# Antibody Fv variants against Buchnera aphidicola thioredoxin

The target is thioredoxin, a small redox protein, from Buchnera aphidicola. Its binding site consists of loops and adjoining helical surface.

Target sequence: MKKNFKNLTDENFKKYILNSKKNYILVDFWASWCAPCQALSLVLEDIYNEYKKKLKIVKVDIEKNSKTVLKYSIQSIPTLILFKNNKILDKNVGSSTKEKLKLFLNQHIK

Starting Fv: VH: QVQLVQSGAEVKKPGASVKVSCKAFGYTFTDHRMHWVRQAPGQGLEWVGWIDPYAGVTNYAQKFQGRVTMTRDTSISTAYMELSRLRSDDTAVYYCARLSFTYYAFDIWGQGTMVTVSS VL: DIQMTQSPSSVSASVGDRVTIACRASESVYSQRNWYQQRPGKAPQLLIYAASSLASGVPSRFSGSGSGTDFTLTINSLQPEDFATYYCQQAGVFTFTFGGGTKLEIK

Predicted starting complex, target first:
């Protein structure tokens, strides 16, 4: 079953991160022209049911959200940033396999 | 129909500033980043920077940091590039170019504005 | 910043020839790869985007290929209207970089 993750915008990003007190939030910085981003999105869809009780997955389109992209210094895509309690816990730059992504998440999500 | 129209040629002395305008027609101005590219006579293309006209956010090539300011007026669909403390090697044609969100490439270019810096 | 090394800087060829222009990026960071054509006295025009996709209205004698740091533009069966200067570009998240250009002259 495909899952369409919410795209955040420059207008709602800060509020979304602030209001998600109980959840971990994984932010996927992407663009439509980015083939590795498409592949990572499929991996995220594949794993989301295992984590959905504690994790929210959201996306930010780097073409449409320049303020957020600059704020977090996104130098390349795909990039994942993991948030909890309005703080960055960890960052993954580049492509990732399902197993590497699970290891990344399991370091923080218990 | 979709086009970018730039202001006319400028002649300036060293140490002055120049402000070039780029008016957008035929598309939603705030949906696309606007880029500036310059070309000295007989030379290649040199990227200067971009502005996101929706947010007003800018990013400049390192070479131009501190000398260039990009702005816009969304009410008239116009982007501006101002270059200060002009030197003779700033003599160039200055182009504006739209970043296509479909292609992620500069699909529409202005006609260019010649800026000449001489004593 | 990513640097784009383009070769050759100029080439002289005859109508009907095949011409290949090379471009190398200094880093393998994923970014969009584009080509532009600039005729004398004119603004550049988009020719190829995403390394190999032709822009609207571009003749099929143009093709692009490559991945990673190396990519090429090929013109098959060169026509008189093809003599121009060609620029490669990388289009990243923040920065955009052009190659030095290749001037194509028709014999």
């Amino acid at each position: 079953m495909k899952k369409n993750f919410k795209n955040l915008t420059d207008e709602n990003f800060k509020k979304y991160i602030l209001n998600s007190k109980k959840n971990y939030i994984l932010v996927d910085f992407w663009a439509s022209w980015c083939a590795p981003c498409q592949a990572l999105s499929l991996v995220l869809e594949d794993i989301y049911n295992e984590y959905k009780k504690k994790l929210k997955i959201v996306k930010v389109d780097i073409e449409k959200n320049s303020k957020t992209v600059l704020k977090y210094s996104i130098q390349s895509i795909p990039t994942l940033i993991l948030f909890k309690n309005n703080k960055i816990l960890d960052k993954n730059v580049g492509s990732s396999t399902k197993e590497k992504l699970k290891l990344f998440l399991n370091q923080h999500i218990k | 129909q979709v086009q970018l129209v730039q202001s006319g040629a400028e002649v300036k002395k060293p140490g002055a500033s120049v402000k070039v305008s780029c008016k957008a027609f035929g598309y939603t101005f705030t949906d696309h980043r606007m880029h500036w590219v310059r070309q000295a006579p007989g030379q290649g293309l040199e990227w200067v920077g971009w502005i996101d006209p929706y947010a007003g956010v800018t990013n400049y090539a390192q070479k131009f940091q501190g000398r260039v300011t990009m702005t816009r007026d969304t009410s008239i669909s116009t982007a501006y590039m101002e270059l200060s403390r002009l030197r003779s090697d700033d003599t160039a044609v200055y182009y504006c170019a739209r970043l296509s969100f479909t292609y992620y490439a500069f699909d529409i270019w202005g006609q260019g504005t010649m800026v000449t810096v001489s004593s | 910043d990513i640097q784009m090394t383009q070769s050759p800087s100029s080439v002289s060829a005859s109508v009907g020839d095949r011409v290949t222009i090379a471009c190398r990026a200094s880093e393998s960071v994923y970014s969009q790869r584009n080509w532009y054509q600039q005729r004398p006295g004119k603004a550049p025009q988009l020719l190829i985007y995403a390394a190999s996709s032709l822009a609207s209205g571009v003749p099929s004698r143009f093709s692009g290929s490559g991945s990673g740091t190396d990519f090429t533009l090929t013109i098959n069966s060169l026509q008189p209207e093809d003599f121009a200067t060609y620029y490669c570009q990388q289009a990243g998240v923040f920065t955009f970089t052009f190659g030095g250009g290749t001037k194509l002259e028709i014999k």

Numbering runs sequentially along each chain, not by an antibody scheme. Binder residues carry VH or VL, and unlabelled residues belong to the target.

The site includes a largely nonpolar patch from Trp33 to Pro36, the acidic Asp10, Glu11 and Glu63, a helix bearing Ser66, Lys67, Val69 and Leu70, and a loop from Ser73 to Ile77. All structures and effects on binding are computed, not measured. The starting Fv is the first running best.

## Trial 1: VH Ala55Ser + VH Tyr104Asp

Our model suggests that VH Ala55Ser + VH Tyr104Asp greatly hinders recognition of the target. No reliable pose emerges. Aspartate would put a negative charge where VH Tyr104 rests against Trp33 and Glu63, a plausible but unisolated cause.

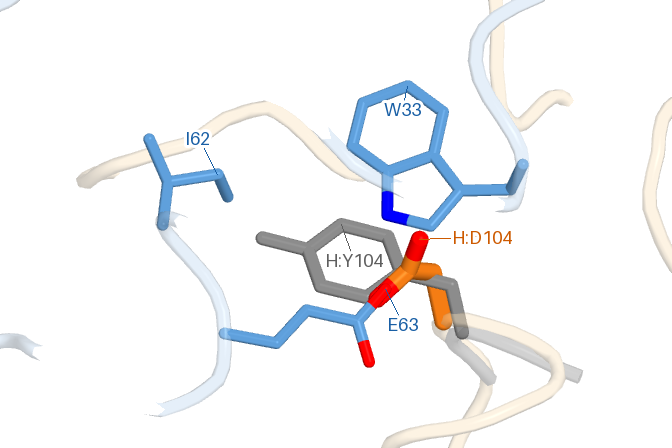
VH Tyr104Asp overlaid on the earlier pose, with the old side chain gray, the new one orange, and target Trp33, Ile62 and Glu63 blue. Each close-up shows one of several predicted models, with close polar atoms joined by dashes; a bond that most other predictions lack is treated as absent in the text.

## Trial 2: VH Arg33Tyr + VL Tyr30Thr + VL Ser31Ile

With VH Arg33Tyr + VL Tyr30Thr + VL Ser31Ile, predicted binding weakens sharply. The new contacts are uncertain. VL Tyr30 covers Trp33, Cys34 and Pro36, which threonine may be too small to do, while the other replaced residues only graze the target.

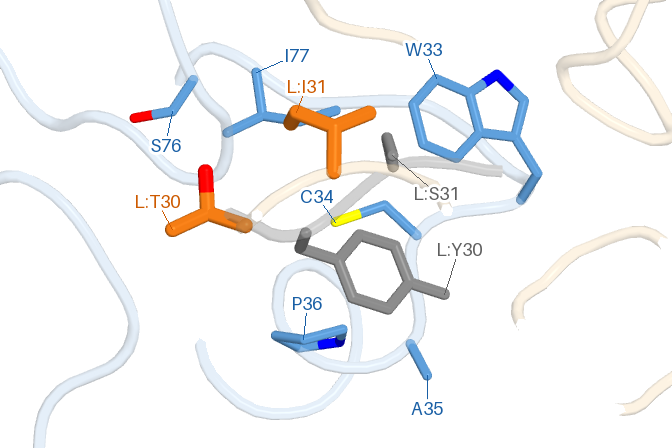
VL Tyr30Thr + VL Ser31Ile, with target Trp33, Cys34 and Pro36.

## Trial 3: VH Arg33Gln + VH Phe101His

The VH Arg33Gln + VH Phe101His mutant is expected to bind less avidly than the running best. Both original residues brush Glu63, so losing a positive charge nearby may matter, but the variant cannot be placed reliably.

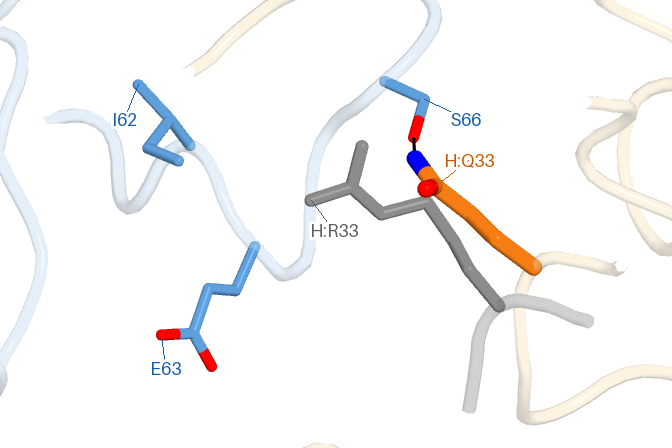
VH Arg33Gln, with target Ile62, Glu63 and Ser66.

## Trial 4: VH Asp52Arg + VL Tyr30Met

The computed verdict on VH Asp52Arg + VL Tyr30Met is much worse binding. The pair swaps a short hydrogen-bond partner of Ser66 for a long cation and removes the ring over Trp33. The pose is too uncertain to show which matters more.

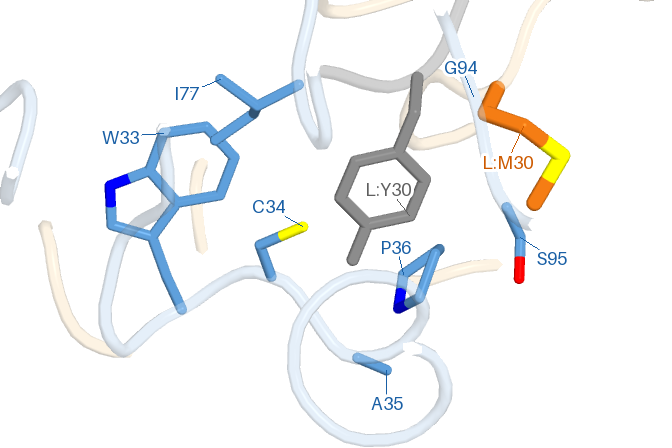
VL Tyr30Met, with target Trp33, Pro36 and Ile77.

## Trial 5: VH Asp52Ser + VL Ser31Gln

VH Asp52Ser + VL Ser31Gln is predicted to make the binder inferior to the running best. Serine may be too short to keep the hydrogen bond from VH Asp52 to Ser66, although no dependable structure confirms this.

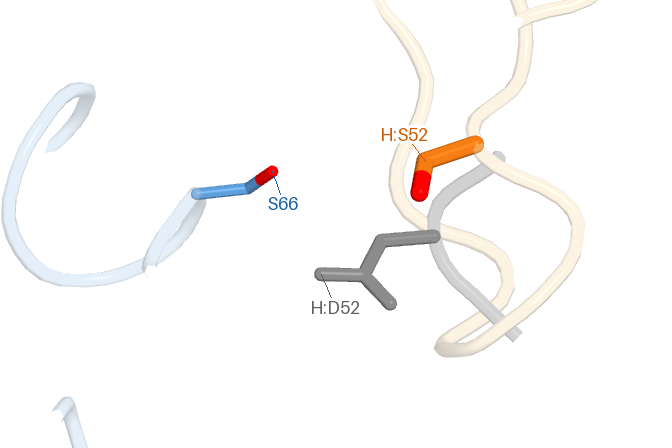
VH Asp52Ser, with target Ser66.

## Trial 6: VH Ala55Asn + VL Gln32Ala + VL Val93Leu

The modelled complex with VH Ala55Asn + VL Gln32Ala + VL Val93Leu is far less tight than that of the running best. Its geometry is unresolved. Trimming VL Gln32 may sacrifice contact with Trp33, while enlarging VL Val93 may crowd Gln75, Ser76 and Ile77.

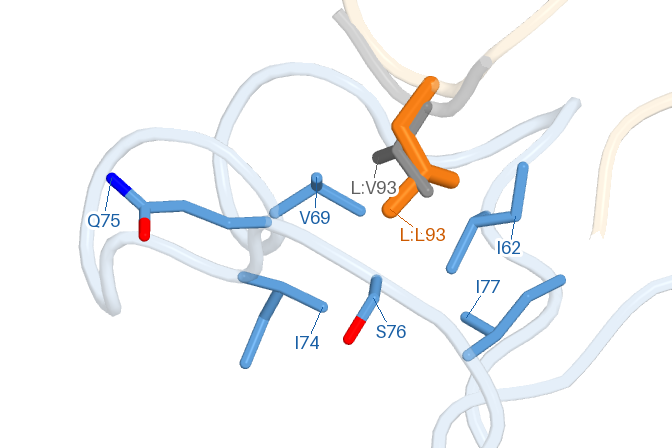
VL Val93Leu, with target Gln75, Ser76 and Ile77.

## Trial 7: VH Tyr104His

Our model suggests that VH Tyr104His greatly enhances recognition. Tyrosine lies against Trp33 and Glu63, whereas histidine keeps the Trp33 contact and hydrogen-bonds to Glu63. A compact polar ring apparently suits this boundary between aromatic and acidic surface. VH Arg33 also gains a hydrogen bond to Ser66. This variant becomes the running best.

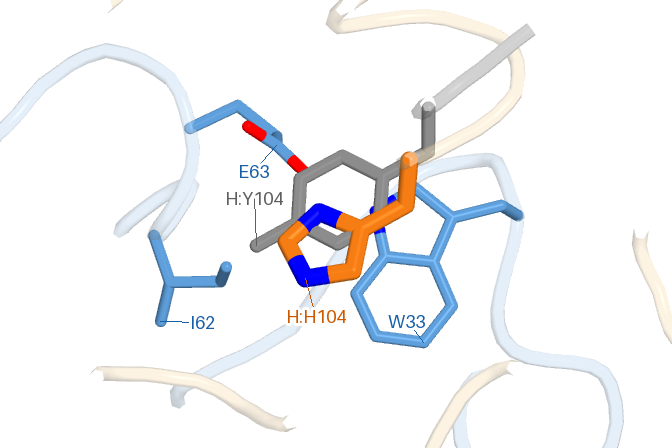
VH Tyr104His, with target Trp33, Ile62 and Glu63.

## Trial 8: VH Asp52Asn + VH Tyr54Asn + VH His104Val

With VH Asp52Asn + VH Tyr54Asn + VH His104Val, predicted binding falls steeply. The original residues hydrogen-bond to Ser66, Glu11 and Glu63, respectively. Valine's side chain cannot do so, and without a trustworthy pose the asparagines' contacts remain unknown.

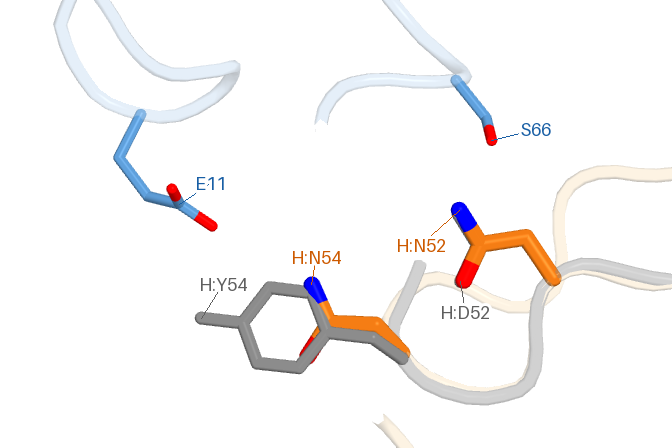
VH Asp52Asn + VH Tyr54Asn overlaid on the earlier pose, with target Glu11 and Ser66.

## Trial 9: VH Phe101Arg

The VH Phe101Arg mutant is expected to bind about as well as the running best. Arginine keeps phenylalanine's contact with Glu63 but also meets Lys64, whose like charge may cancel any attraction. The replacement is not kept.

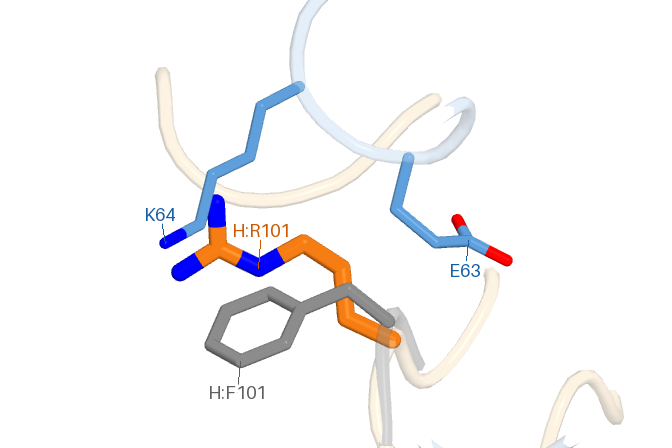
VH Phe101Arg, with target Glu63 and Lys64.

## Trial 10: VH Ala55Asn + VL Phe94Gln

The computed verdict on VH Ala55Asn + VL Phe94Gln is improved binding. Where alanine scarcely reaches Asp10, VH Asn55 hydrogen-bonds to Asp10 and Ser66. VL Gln94 trades phenylalanine's broad packing for hydrogen bonds to the Val69 and Ile74 backbone, while still touching Leu70.

VH Arg33 also exchanges its hydrogen bonds to Ile62 and Ser66 for a salt bridge with Glu63. Either replacement could drive the gain, and both carry forward.

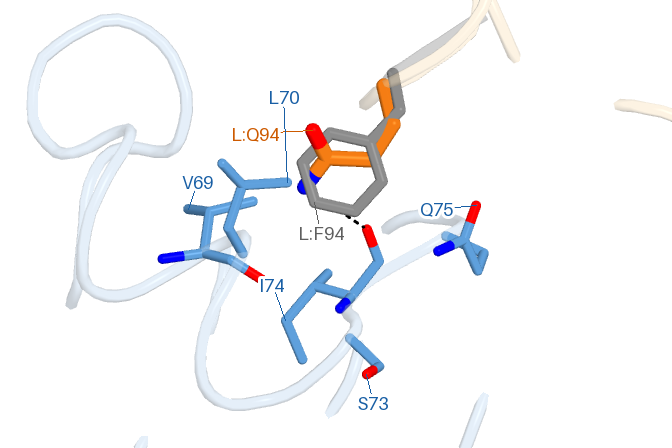
VL Phe94Gln, with target Val69, Leu70 and Ile74.

## Trial 11: VH Phe101Lys + VL Gln94Leu + VL Thr95Arg

VH Phe101Lys + VL Gln94Leu + VL Thr95Arg is predicted to make the binder superior to the running best. VL Leu94 gives up glutamine's hydrogen bonds and nestles against Val69, Leu70, Ser73 and Ile74, a mostly nonpolar surface. VH Lys101 retains contact with Glu63 while adding a complementary charge, and VL Arg95 just reaches Gln75, where threonine has no stable contact. Their contributions cannot be separated, and all three carry forward.

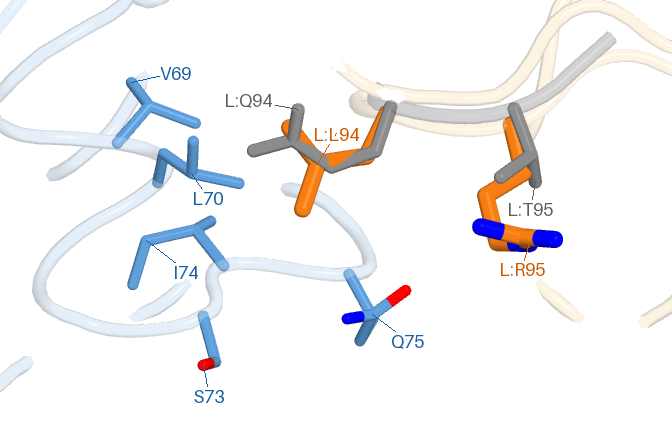
VL Gln94Leu + VL Thr95Arg, with target Val69, Leu70, Ile74 and Gln75.

## Trial 12: VH His104Tyr + VL Tyr30Met + VL Leu94Ile

The modelled complex with VH His104Tyr + VL Tyr30Met + VL Leu94Ile is much weaker than that of the running best. VH Tyr104 lacks the hydrogen bond to Glu63, VL Met30 touches Pro36 and Ile77 but leaves Trp33 and Cys34, and VL Ile94 retains only Leu70. The VH Arg33 salt bridge also disappears, so several losses probably contribute.

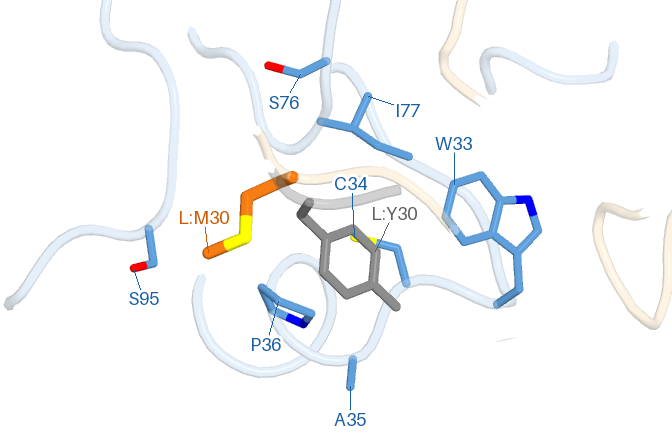
VL Tyr30Met, with target Trp33, Pro36 and Ile77.

## Trial 13: VH Asn55Ser + VH His104Arg + VL Arg95Thr

Our model suggests that VH Asn55Ser + VH His104Arg + VL Arg95Thr severely hinders recognition. VH Arg104 forms a salt bridge with Glu63, but VH Arg33 loses its own, perhaps through competition. VH Ser55 drops the hydrogen bonds to Asp10 and Ser66, and VL Thr95 no longer reaches Gln75. A new salt bridge need not mean a net gain.

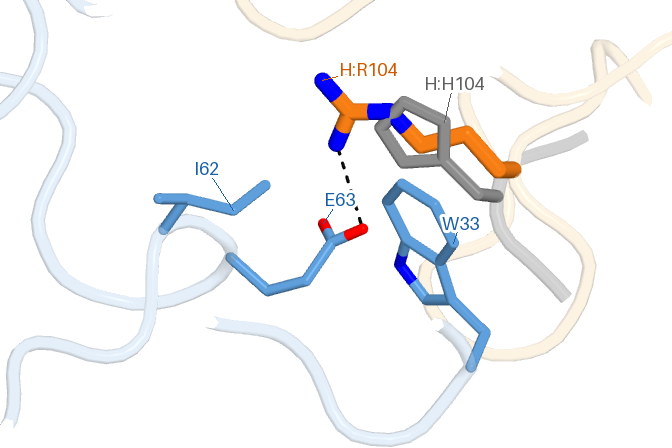
VH His104Arg, with target Trp33, Ile62 and Glu63.

## Trial 14: VH Thr58Tyr + VL Leu94Asn + VL Arg95Ser

With VH Thr58Tyr + VL Leu94Asn + VL Arg95Ser, predicted binding weakens. VL Asn94 hydrogen-bonds to the Ile74 backbone but packs only against Leu70, which may not repay leucine's wider coverage. VL Ser95 loses the slight Gln75 contact, and VH Tyr58, like threonine, merely skims Leu70.

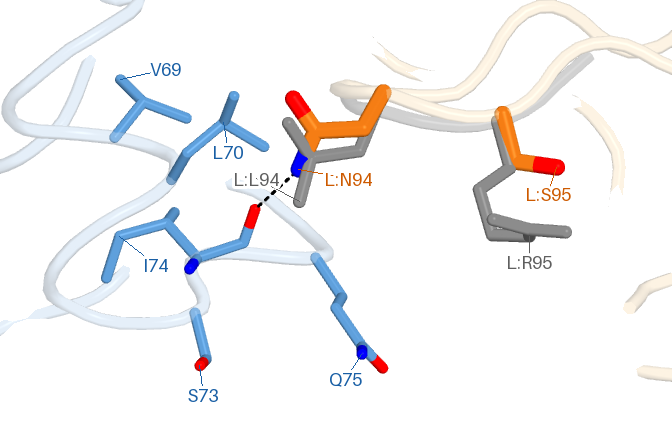
VL Leu94Asn + VL Arg95Ser, with target Leu70, Ile74 and Gln75.

## Trial 15: VL Val93Tyr

The VL Val93Tyr mutant is expected to bind far less avidly than the running best. Valine fits against Ile62 and the stretch from Ile74 to Ile77. Tyrosine adds hydrogen bonds to the Ile62 and Gln75 backbone but loses that loop packing. VH Trp50 also leaves Ser66, and VL Tyr30 loses its hydrogen bond to Trp33, suggesting that the bulky ring shifts the wider interface.

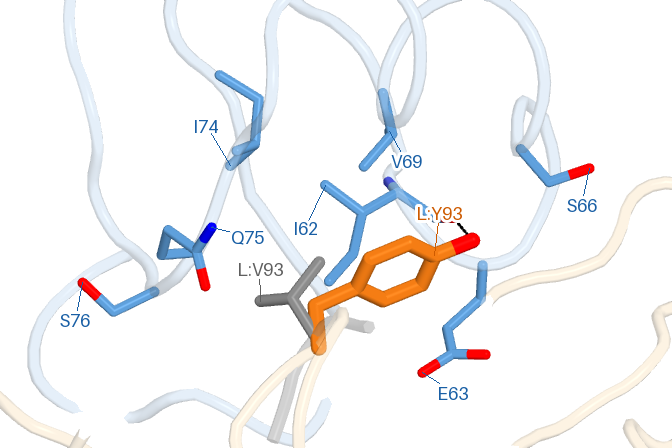
VL Val93Tyr, with target Ile62, Val69 and Gln75.

## Trial 16: VL Tyr30Phe

The computed verdict on VL Tyr30Phe is roughly steady binding. Phenylalanine still covers Trp33, Cys34 and Pro36 without tyrosine's hydrogen bond to the Trp33 backbone, so the ring seems to matter more than the hydroxyl. The hydrogen bond from VH Tyr54 to Glu11 also goes, at no evident cost. The running best keeps VL Tyr30.

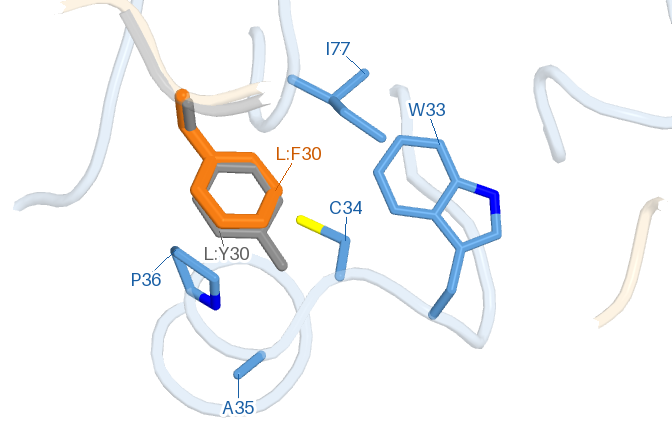
VL Tyr30Phe, with target Trp33, Cys34 and Pro36.

## Trial 17: VH Asn59Tyr + VL Tyr30Ala + VL Leu94His

VH Asn59Tyr + VL Tyr30Ala + VL Leu94His is predicted to make the binder far inferior to the running best. VH Tyr59 gains packing against Leu70, and VL His94 keeps Val69 and Leu70 while hydrogen-bonding to the Ile74 backbone. However, VL Ala30 abandons the Trp33 patch, and VL Val93 loses Ile62 and Ile74. These losses presumably outweigh the gains.

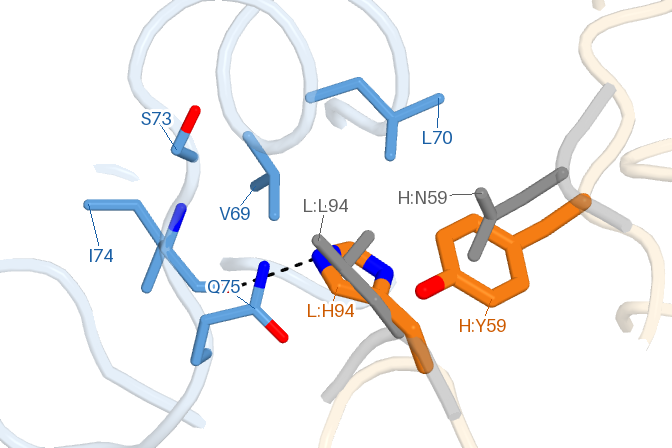
VL Leu94His + VH Asn59Tyr, with target Val69, Leu70 and Ile74.

## VH Ala55Asn + VH Phe101Lys + VH Tyr104His + VL Phe94Leu + VL Thr95Arg

The best design overall comes from trial 11 and differs from the start by these replacements. It is predicted to bind far better than the starting Fv, with a confidently modelled interface.

Final Fv: VH: QVQLVQSGAEVKKPGASVKVSCKAFGYTFTDHRMHWVRQAPGQGLEWVGWIDPYNGVTNYAQKFQGRVTMTRDTSISTAYMELSRLRSDDTAVYYCARLSKTYHAFDIWGQGTMVTVSS VL: DIQMTQSPSSVSASVGDRVTIACRASESVYSQRNWYQQRPGKAPQLLIYAASSLASGVPSRFSGSGSGTDFTLTINSLQPEDFATYYCQQAGVLRFTFGGGTKLEIK

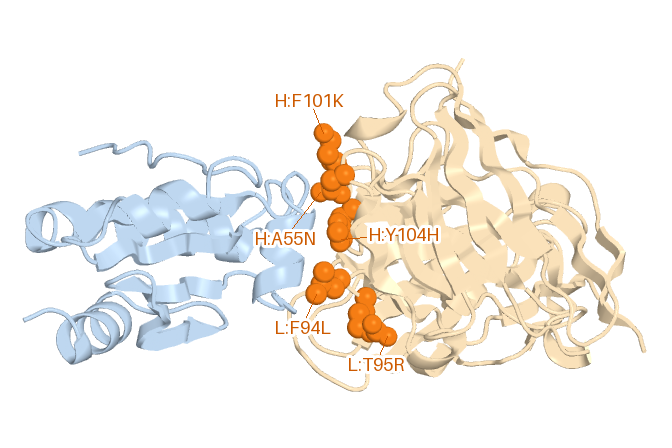
The final complex, with the target pale blue, the binder pale orange, and side chains that differ from the start as orange spheres.

## What this target wants from a binder

Around Trp33, the predictions favor an aromatic ring at VL 30, either tyrosine or phenylalanine, with VL Gln32 alongside. Between Trp33 and Glu63 they favor histidine at VH 104, the only gain traced to a single replacement. Along the surface from Val69 to Ile77, they favor a compact valine at VL 93 and, on evidence from combined replacements, leucine at VL 94.

On the polar side, the favored design pairs VH Arg33 with Glu63, VH Asp52 with Ser66, and VH Asn55 with Asp10 and Ser66, while VH Trp50 and VH Val57 lie against the helix. VH 101 appears to tolerate aromatic or basic side chains.

The predictions argue most directly against a bulky ring at VL 93. Combined replacements also caution against removing the ring at VL 30, replacing VH Arg33 or VH Asp52, and placing aspartate, valine or arginine at VH 104. Added hydrogen bonds and salt bridges are best judged against the contacts they displace.